The target was bacterial gluconokinase.

Target sequence: MTTNEKPTAVVVMGVAGSGKTVIGEGLAERLGLPLLEGDAFHPEANVRKMSSGHPLDDDDRWPWLDAIGTAIGEVPGGVIVACSALKRAYRERLIVAAGRPILFLFLDGDRATLAGRIGARKDHFMPPGLLDSQLATLEPPGPGEDFVRIDIGPTVPEVVDAALDALAGASGLAIPDLGS

Starting binder sequence: MTKEEKVRQLIIEAYREYVKYFRAGGARGAKQFFIDTVKKLLKERLGISDPEEVKKYFEKVAMIFQDQ

Predicted structure:
């Protein structure tokens, strides 16, 4: 029997510099939930290819996305995931592999904001052109997808607050509000 | 093995340690742990500590650990 339950798995998505990991950490902390970092799920073949200076193609990404999705499906409760998930096909692959509903939290920022965030990092090793390549690749979530869109212009705590508010309306996650 | 192949092997070793660190509950700071591990291995195993050379290898690493 299939239920119409709101998603309790949330994928924090976006391009480099959007804050996927830091926002995901903030959400996971505030909600008391595990965080899965998508970068930790590459098969070694992908790591070998990228360390040789060769970018991945989509055939390389499928096993990576499947590993993330499988991990999402294995978490018995709510879960926060950091994964770029730039194309609709990648988001669909995650959903199929997870076997449970996913809400995509799209961290949206203009190029200047993203570049500023990347440049402010003390130890940043961004390849030239990576941001522009990712922006060109990005297919923002659209009709038929289960997502919320969060502007990243505000401070990190403000973005986390806005994301929590959006999740309360769109997800099955319980927001701790003990006194209200 | 060539220098490039040796560097690649060290990156793979560091990635294995990063995965172990993350899975042992070290999610916060895991990427910095990876970066520090790569820098340590480059210096200790290959004598590579020149900032421009380190930067070159880390640009490849950033592809792995930003969004790929």
């Amino acid at each position: 029997m299939t239920t119409n339950e709101k998603p309790t798995a949330v994928v924090v998505m976006g391009v480099a510099g959007s804050g996927k990991t830091v926002i995901g950490e903030g959400l996971a902390e505030r909600l008391g939930l595990p965080l899965l970092e998508g970068d930790a799920f590459h098969p070694e073949a992908n790591v070998r290819k990228m360390s040789s200076g060769h970018p991945l193609d989509d055939d390389d990404r499928w096993p990576w996305l499947d590993a993330i999705g499988t991990a999402i499906g294995e978490v018995p409760g709510g879960v926060i995931v950091a994964c770029s998930a730039l194309k609709r096909a990648y988001r669909e692959r995650l959903i199929v592999a997870a076997g449970r509903p996913i809400l995509f939290l799209f961290l949206d920022g203009d190029r200047a904001t993203l570049a500023g965030r990347i440049g402010a990092r003390k130890d940043h090793f961004m390849p030239p052109g990576l941001l522009d390549s990712q922006l060109a690749t990005l297919e923002p979530p659209g009709p038929g997808e289960d997502f919320v869109r969060i502007d990243i212009g505000p401070t990190v705590p403000e973005v986390v607050d806005a994301a929590l508010d959006a999740l309360a309306g769109a997800s099955g996650l319980a927001i701790p509000d003990l006194g209200s | 093995m060539t220098k490039e192949e040796k560097v690649r092997q060290l990156i793979i070793e560091a990635y294995r340690e990063y995965v172990k660190y993350f899975r042992a509950g070290g999610a916060r700071g895991a990427k910095q742990f990876f970066i520090d591990t790569v820098k340590k291995l480059l210096k200790e195993r290959l004598g590579i500590s020149d900032p421009e050379e380190v930067k070159k290898y880390f640009e490849k690493v950033a592809m792995i650990f930003q969004d790929q």

All structures and effects described here were computed predictions, and none was confirmed by experiment.

The first variant combined binder mutations K31D and Q66N, and its predicted affinity was down on the starting design, which remained the template. In helix 3, N66 traded glancing contacts for packing against target L130 and a backbone hydrogen bond to target Q134. In helix 2, however, D31 replaced an unengaged lysine with an acid near target E37, and that repulsion may have outweighed the gain.

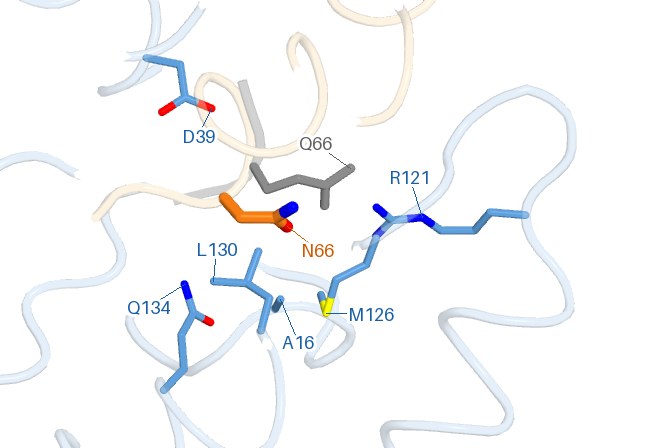
Q66N is shown near target A16, D39, R121, L130 and Q134, with the old side chain gray, the new one orange and target residues blue. Only one of the repeated predictions is pictured each time, with dashes for its possible hydrogen bonds; the discussion ignores those that don't recur across predictions.

If A62V and Q68F were made, binding was likely to be comparable, so the template stood. Position 62 rested against target P127 with either side chain. The terminal F68 gave up glutamine's contact with target M50 and only grazed the surface, suggesting that the ring found no pocket.

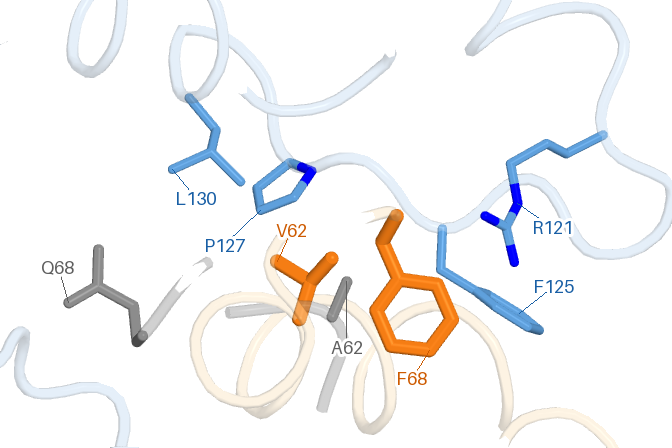
Q68F and A62V appear near target R121, F125, P127 and L130, with the old binder superimposed on the new pose.

E59D and I64V, applied together, yielded a binder predicted to match the template and were not kept. Both shortened helix 3 side chains while preserving their chemistry. D59 exchanged packing on target P127 for a hydrogen bond to the backbone of target M126, and V64 still reached target M50.

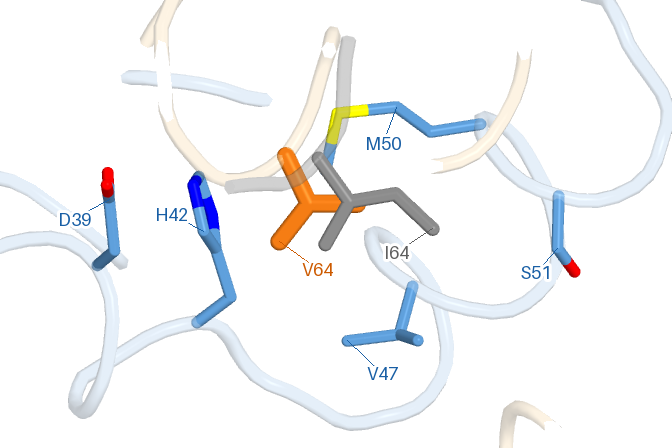
I64V is shown with target H42, V47, M50 and S51.

For R8V with Q9E, predicted affinity was sharply up, and this variant became the template. In helix 1, R8 had lain against target S51 and S52, whereas V8 packed against target R48 and S51. Q9 had lacked a steady partner, but E9 formed a salt bridge with target R48. Removing a positive charge and adding a negative one beside that arginine plausibly helped, although neither mutation was tested alone.

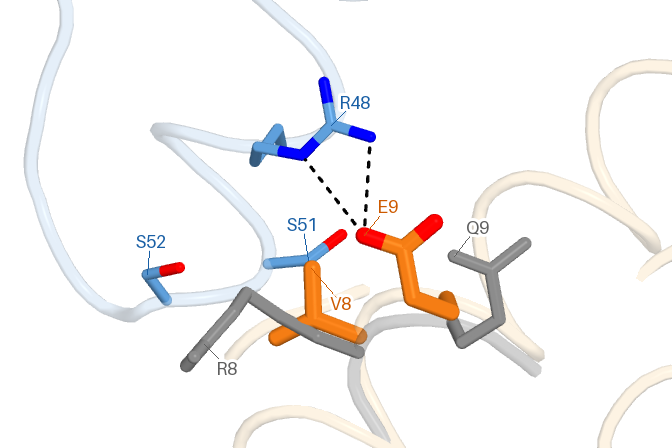
R8V and Q9E are shown beside target R48, S51 and S52.

With Y15N and I35R made, binding was expected to be similar, and the template was retained. Y15 had hydrogen-bonded to the target backbone from D39 to H42 and packed against target A40 and V47. N15 kept only the A40 contact, and position 35 remained unengaged. The pose shifted, and new hydrogen bonds from binder Y18 to the backbone of target L35 and E37 may have compensated.

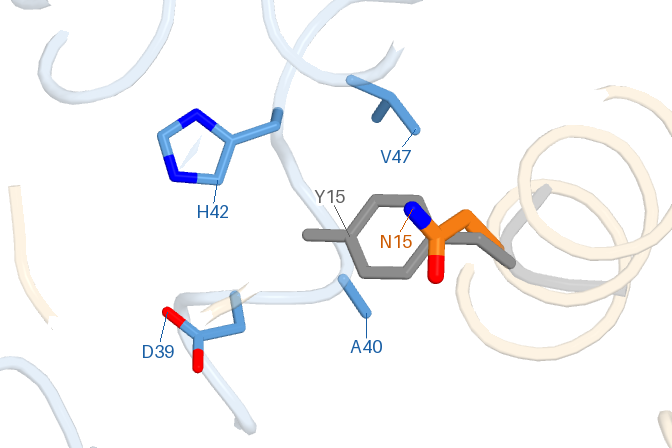
Y15N appears near target D39, A40, H42 and V47, with the old binder overlaid on the new pose.

A27L and D67E gave a binder modelled as equivalent to the template and were set aside. A27 had only brushed target E25, while L27 packed against target L35. D67 had hydrogen-bonded to target S84 and nestled against target W64 and C83, despite the nearby negative charge of target D39. The longer E67 instead touched target M50 and formed a salt bridge with target R61.

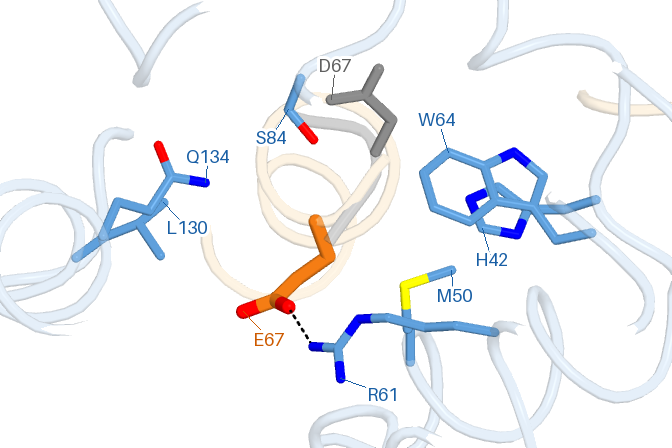
D67E is shown among target M50, R61, W64 and S84.

The pair V8Q and D67I registered a fall in predicted affinity and was dropped. Q8 replaced valine's packing against target R48 and S51 with hydrogen bonds. I67 touched target M50 but left the site around target W64 and S84, where its nonpolar side chain could not have reproduced aspartate's hydrogen bonding. Either change could have been responsible.

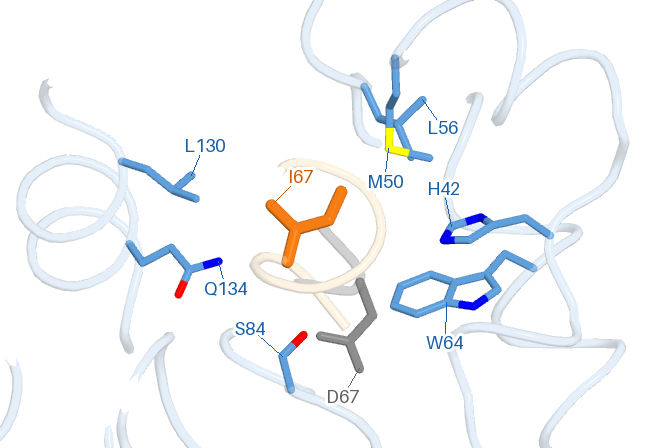
D67I is shown with target M50, L56, W64 and S84.

If V8E and D67Y were introduced, binding was likely to be poorer than the template's. E8 lay against target S51 and S52 and no longer packed on target R48. Y67 moved from the target S84 site to target P55 and L130, while binder A62 and M63 lost their contacts with target prolines. The bulky ring may have disturbed helix 3, and neither mutation was kept.

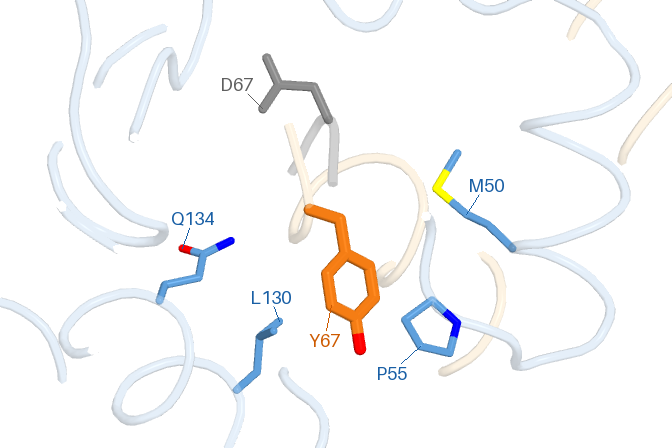
D67Y appears near target M50, P55, L130 and Q134, with the old binder superimposed on the new pose.

R28K and K31R, applied to the template, produced a binder of similar predicted strength that did not replace it. K28 lost arginine's salt bridge to target E29. K31 had sat near the like charge of target R121, whereas R31 hydrogen-bonded to target T21 and paired with target D39. The loss and gain may have cancelled.

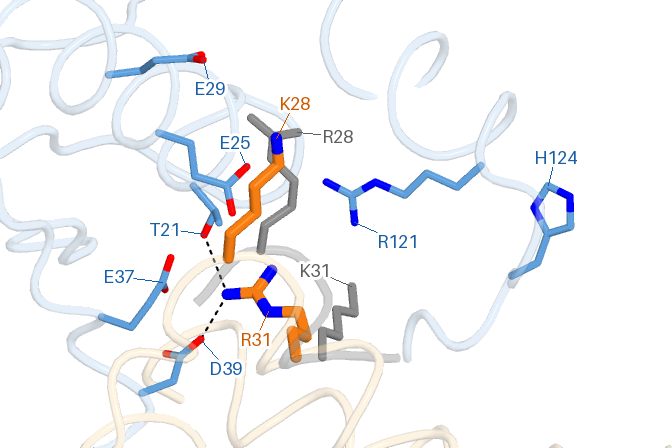
K31R and R28K are shown with target T21, E25, E29, D39 and R121.

For I64R with Q68L, computed affinity was down, and the template stayed. I64 had packed against target V47 and M50; R64 kept M50 but stretched toward target G53, H54 and P55. L68 lost a backbone hydrogen bond to target R61 and found no lasting partner. Arginine's wider reach apparently did not offset these losses.

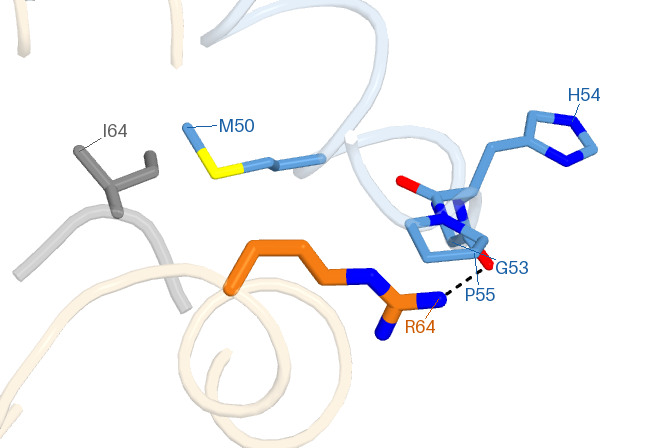
I64R appears beside target M50, G53, H54 and P55, with the old binder overlaid on the new pose.

With Y15I and F65K in place, binding was expected to be far poorer, and the variant was discarded. I15 retained target V47 but lost tyrosine's hydrogen bonds to the target backbone, K65 scarcely reached target D39, where F65 had packed, and the pose shifted. Because the Y15N variant had tolerated losing the same bonds, their loss alone did not explain the drop. Missing compensation or the new lysine may have contributed.

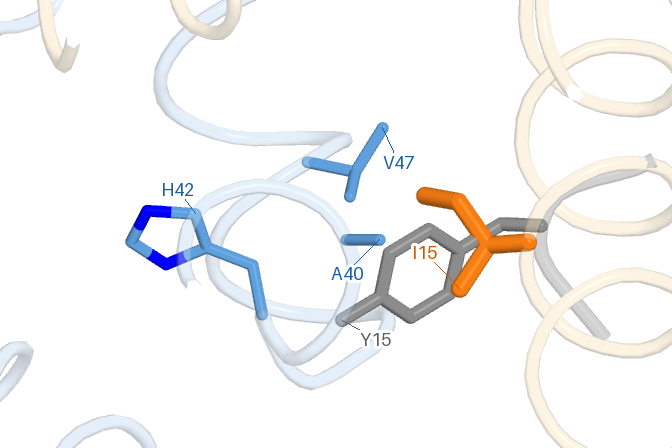
Y15I appears near target A40, H42 and V47, with the old binder superimposed on the new pose.

V19F and E59L yielded a binder predicted to be looser and were not carried forward. Position 19 only skimmed target A40 before and after, and position 59 stayed against target F125. The contacts offered no clear explanation.

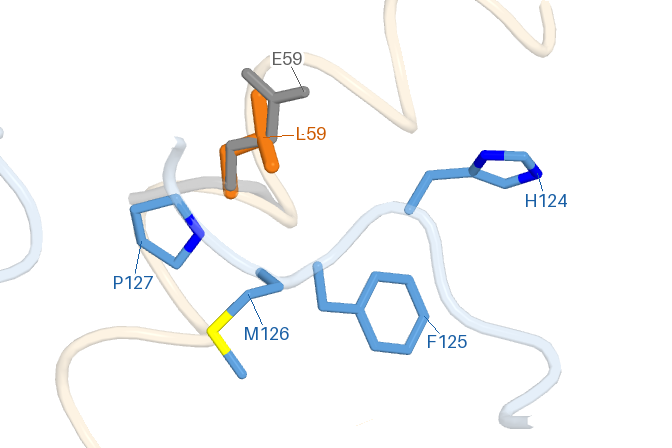
E59L is shown beside target H124, F125, M126 and P127.

For K60L with D67N, predicted affinity was flat, leaving the template unchanged. L60 packed against target S51 as lysine had. N67 stayed beside target W64 and S84, shedding both the hydrogen bonds to S84 and the repulsion from target D39, possibly an even trade.

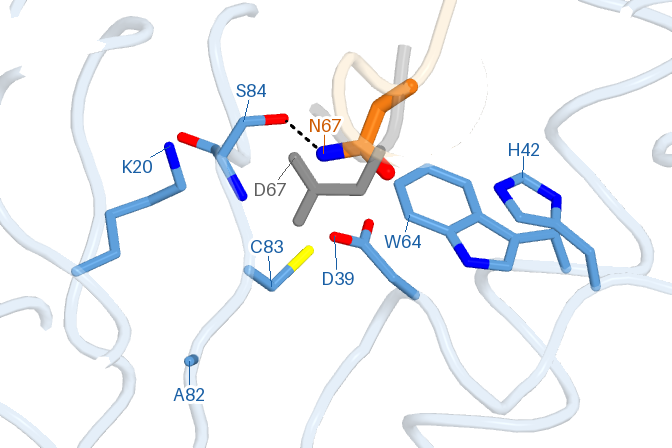
D67N is shown among target D39, W64, C83 and S84.

If I35V and A62L were made, binding was likely to remain about the same, and neither was adopted. Position 35 again had no stable contact with the target. L62 reached target F125 instead of target P127, exchanging one nonpolar partner for another on the same loop.

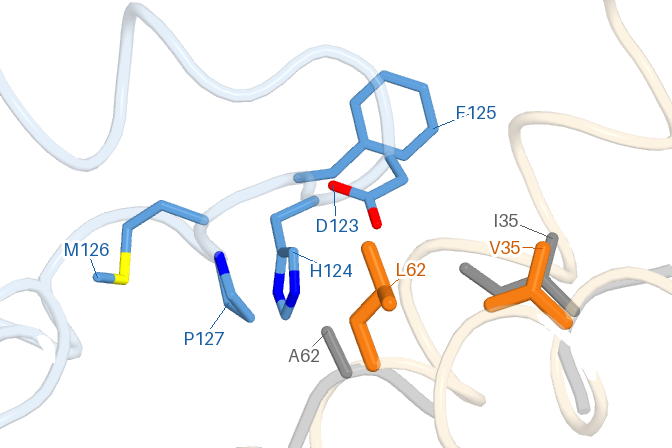
A62L and I35V are shown with the target loop from D123 to P127.

K31R and E59R, applied together, gave a binder computed to be on a par with the template, which was kept. This time R31 remained near the positive charge of target R121, suggesting that its earlier pairing with target D39 was not dependable. R59 made only slight contact with target F125, where glutamate had packed.

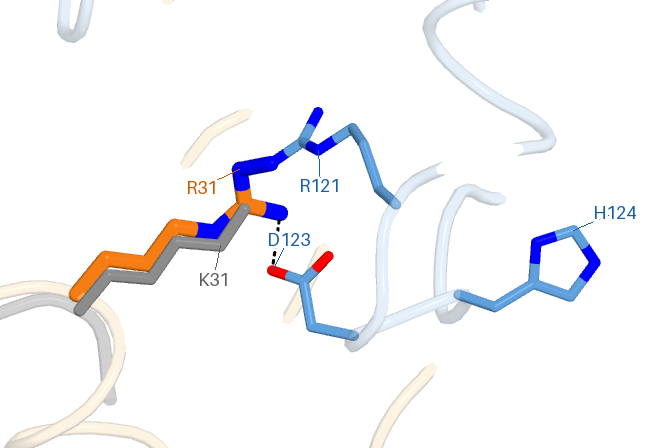
K31R is shown near target R121, D123 and H124.

The pair F22Y and F65L registered a rise in predicted affinity and became the new template. F22 had packed against target L36, E37 and A40. Y22 covered target E37, A40 and F41 and added a hydrogen bond to the E37 backbone, which its hydroxyl made possible. L65 largely withdrew from target D39, while binder K31 engaged target T21 and E37. The new bond or reduced bulk near target D39 may have helped, but the mutations were not separated.

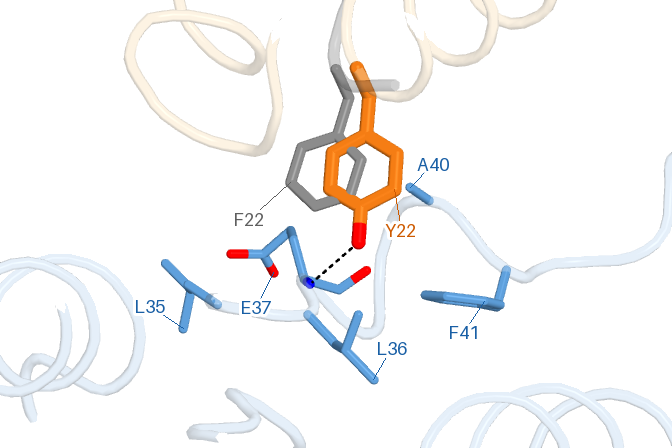
F22Y is shown with target L35, L36, E37, A40 and F41.

With I11T and Q68I added to this template, binding was likely to be weaker, and both were rejected. T11 preserved the contact with target S51. Q68 had packed against target M50, P55 and L56 and made a backbone hydrogen bond to target R61, whereas I68 merely grazed target L130. The contacts pointed to the loosened terminus, without excluding a cost at position 11.

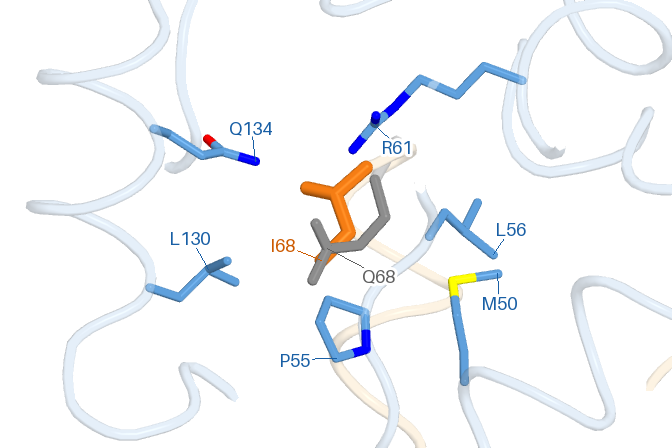
Q68I is shown among target M50, P55, L56, R61 and L130.

Y22I and A27Y yielded a binder predicted to equal the template and were not retained. I22 lost the hydrogen bond to target E37 and most of tyrosine's packing. Y27 kept alanine's contact with target L35 and added target E25, which may have made up the difference.

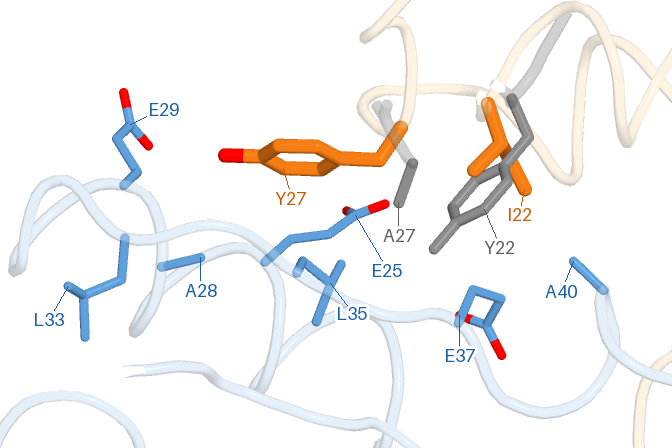
Y22I and A27Y are shown with target E25, L35, E37 and A40.

The best design overall carried R8V, Q9E, F22Y and F65L. It was predicted to bind far better than the starting design, and its interface was modelled with confidence.

Final binder sequence: MTKEEKVVELIIEAYREYVKYYRAGGARGAKQFFIDTVKKLLKERLGISDPEEVKKYFEKVAMILQDQ

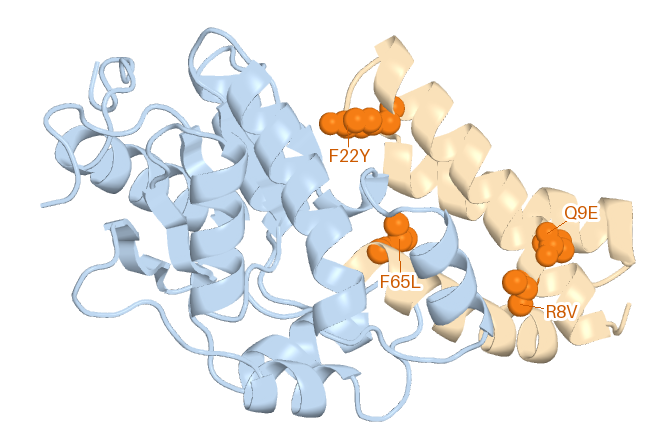
The whole final complex is shown with the target pale blue, the binder pale orange and the side chains that differ from the start as orange spheres.

Taken together, the predictions favored a binder whose helix 1 followed the target from E37 to S51. Around target R48 and S51, they preferred a small nonpolar residue at binder position 8 together with an acid at 9, alongside the packing of I11 and I12. Binder R16 paired with target E44, and tyrosines at 15 and 22 combined ring packing with hydrogen bonds to the target backbone, although each was replaceable in a variant that gained contacts elsewhere. On helix 2, K31 faced target E37 and D39, and K39 paired with target D123. Near the binder's C-terminus, nonpolar M63 and I64 covered target M50, a compact polar residue at 67 fitted beside target W64 and S84, and Q68 held the tail against target P55, L56 and R61.

The unfavorable mutations all came in pairs, so individual warnings remained tentative. The predictions argued against glutamine or glutamate at binder position 8 combined with a bulky, largely nonpolar residue at 67, against an acid at 31 or arginine at 64, and against aliphatic residues at 68. V19F with E59L was also disfavored, and the combination most clearly to be avoided was Y15I with F65K.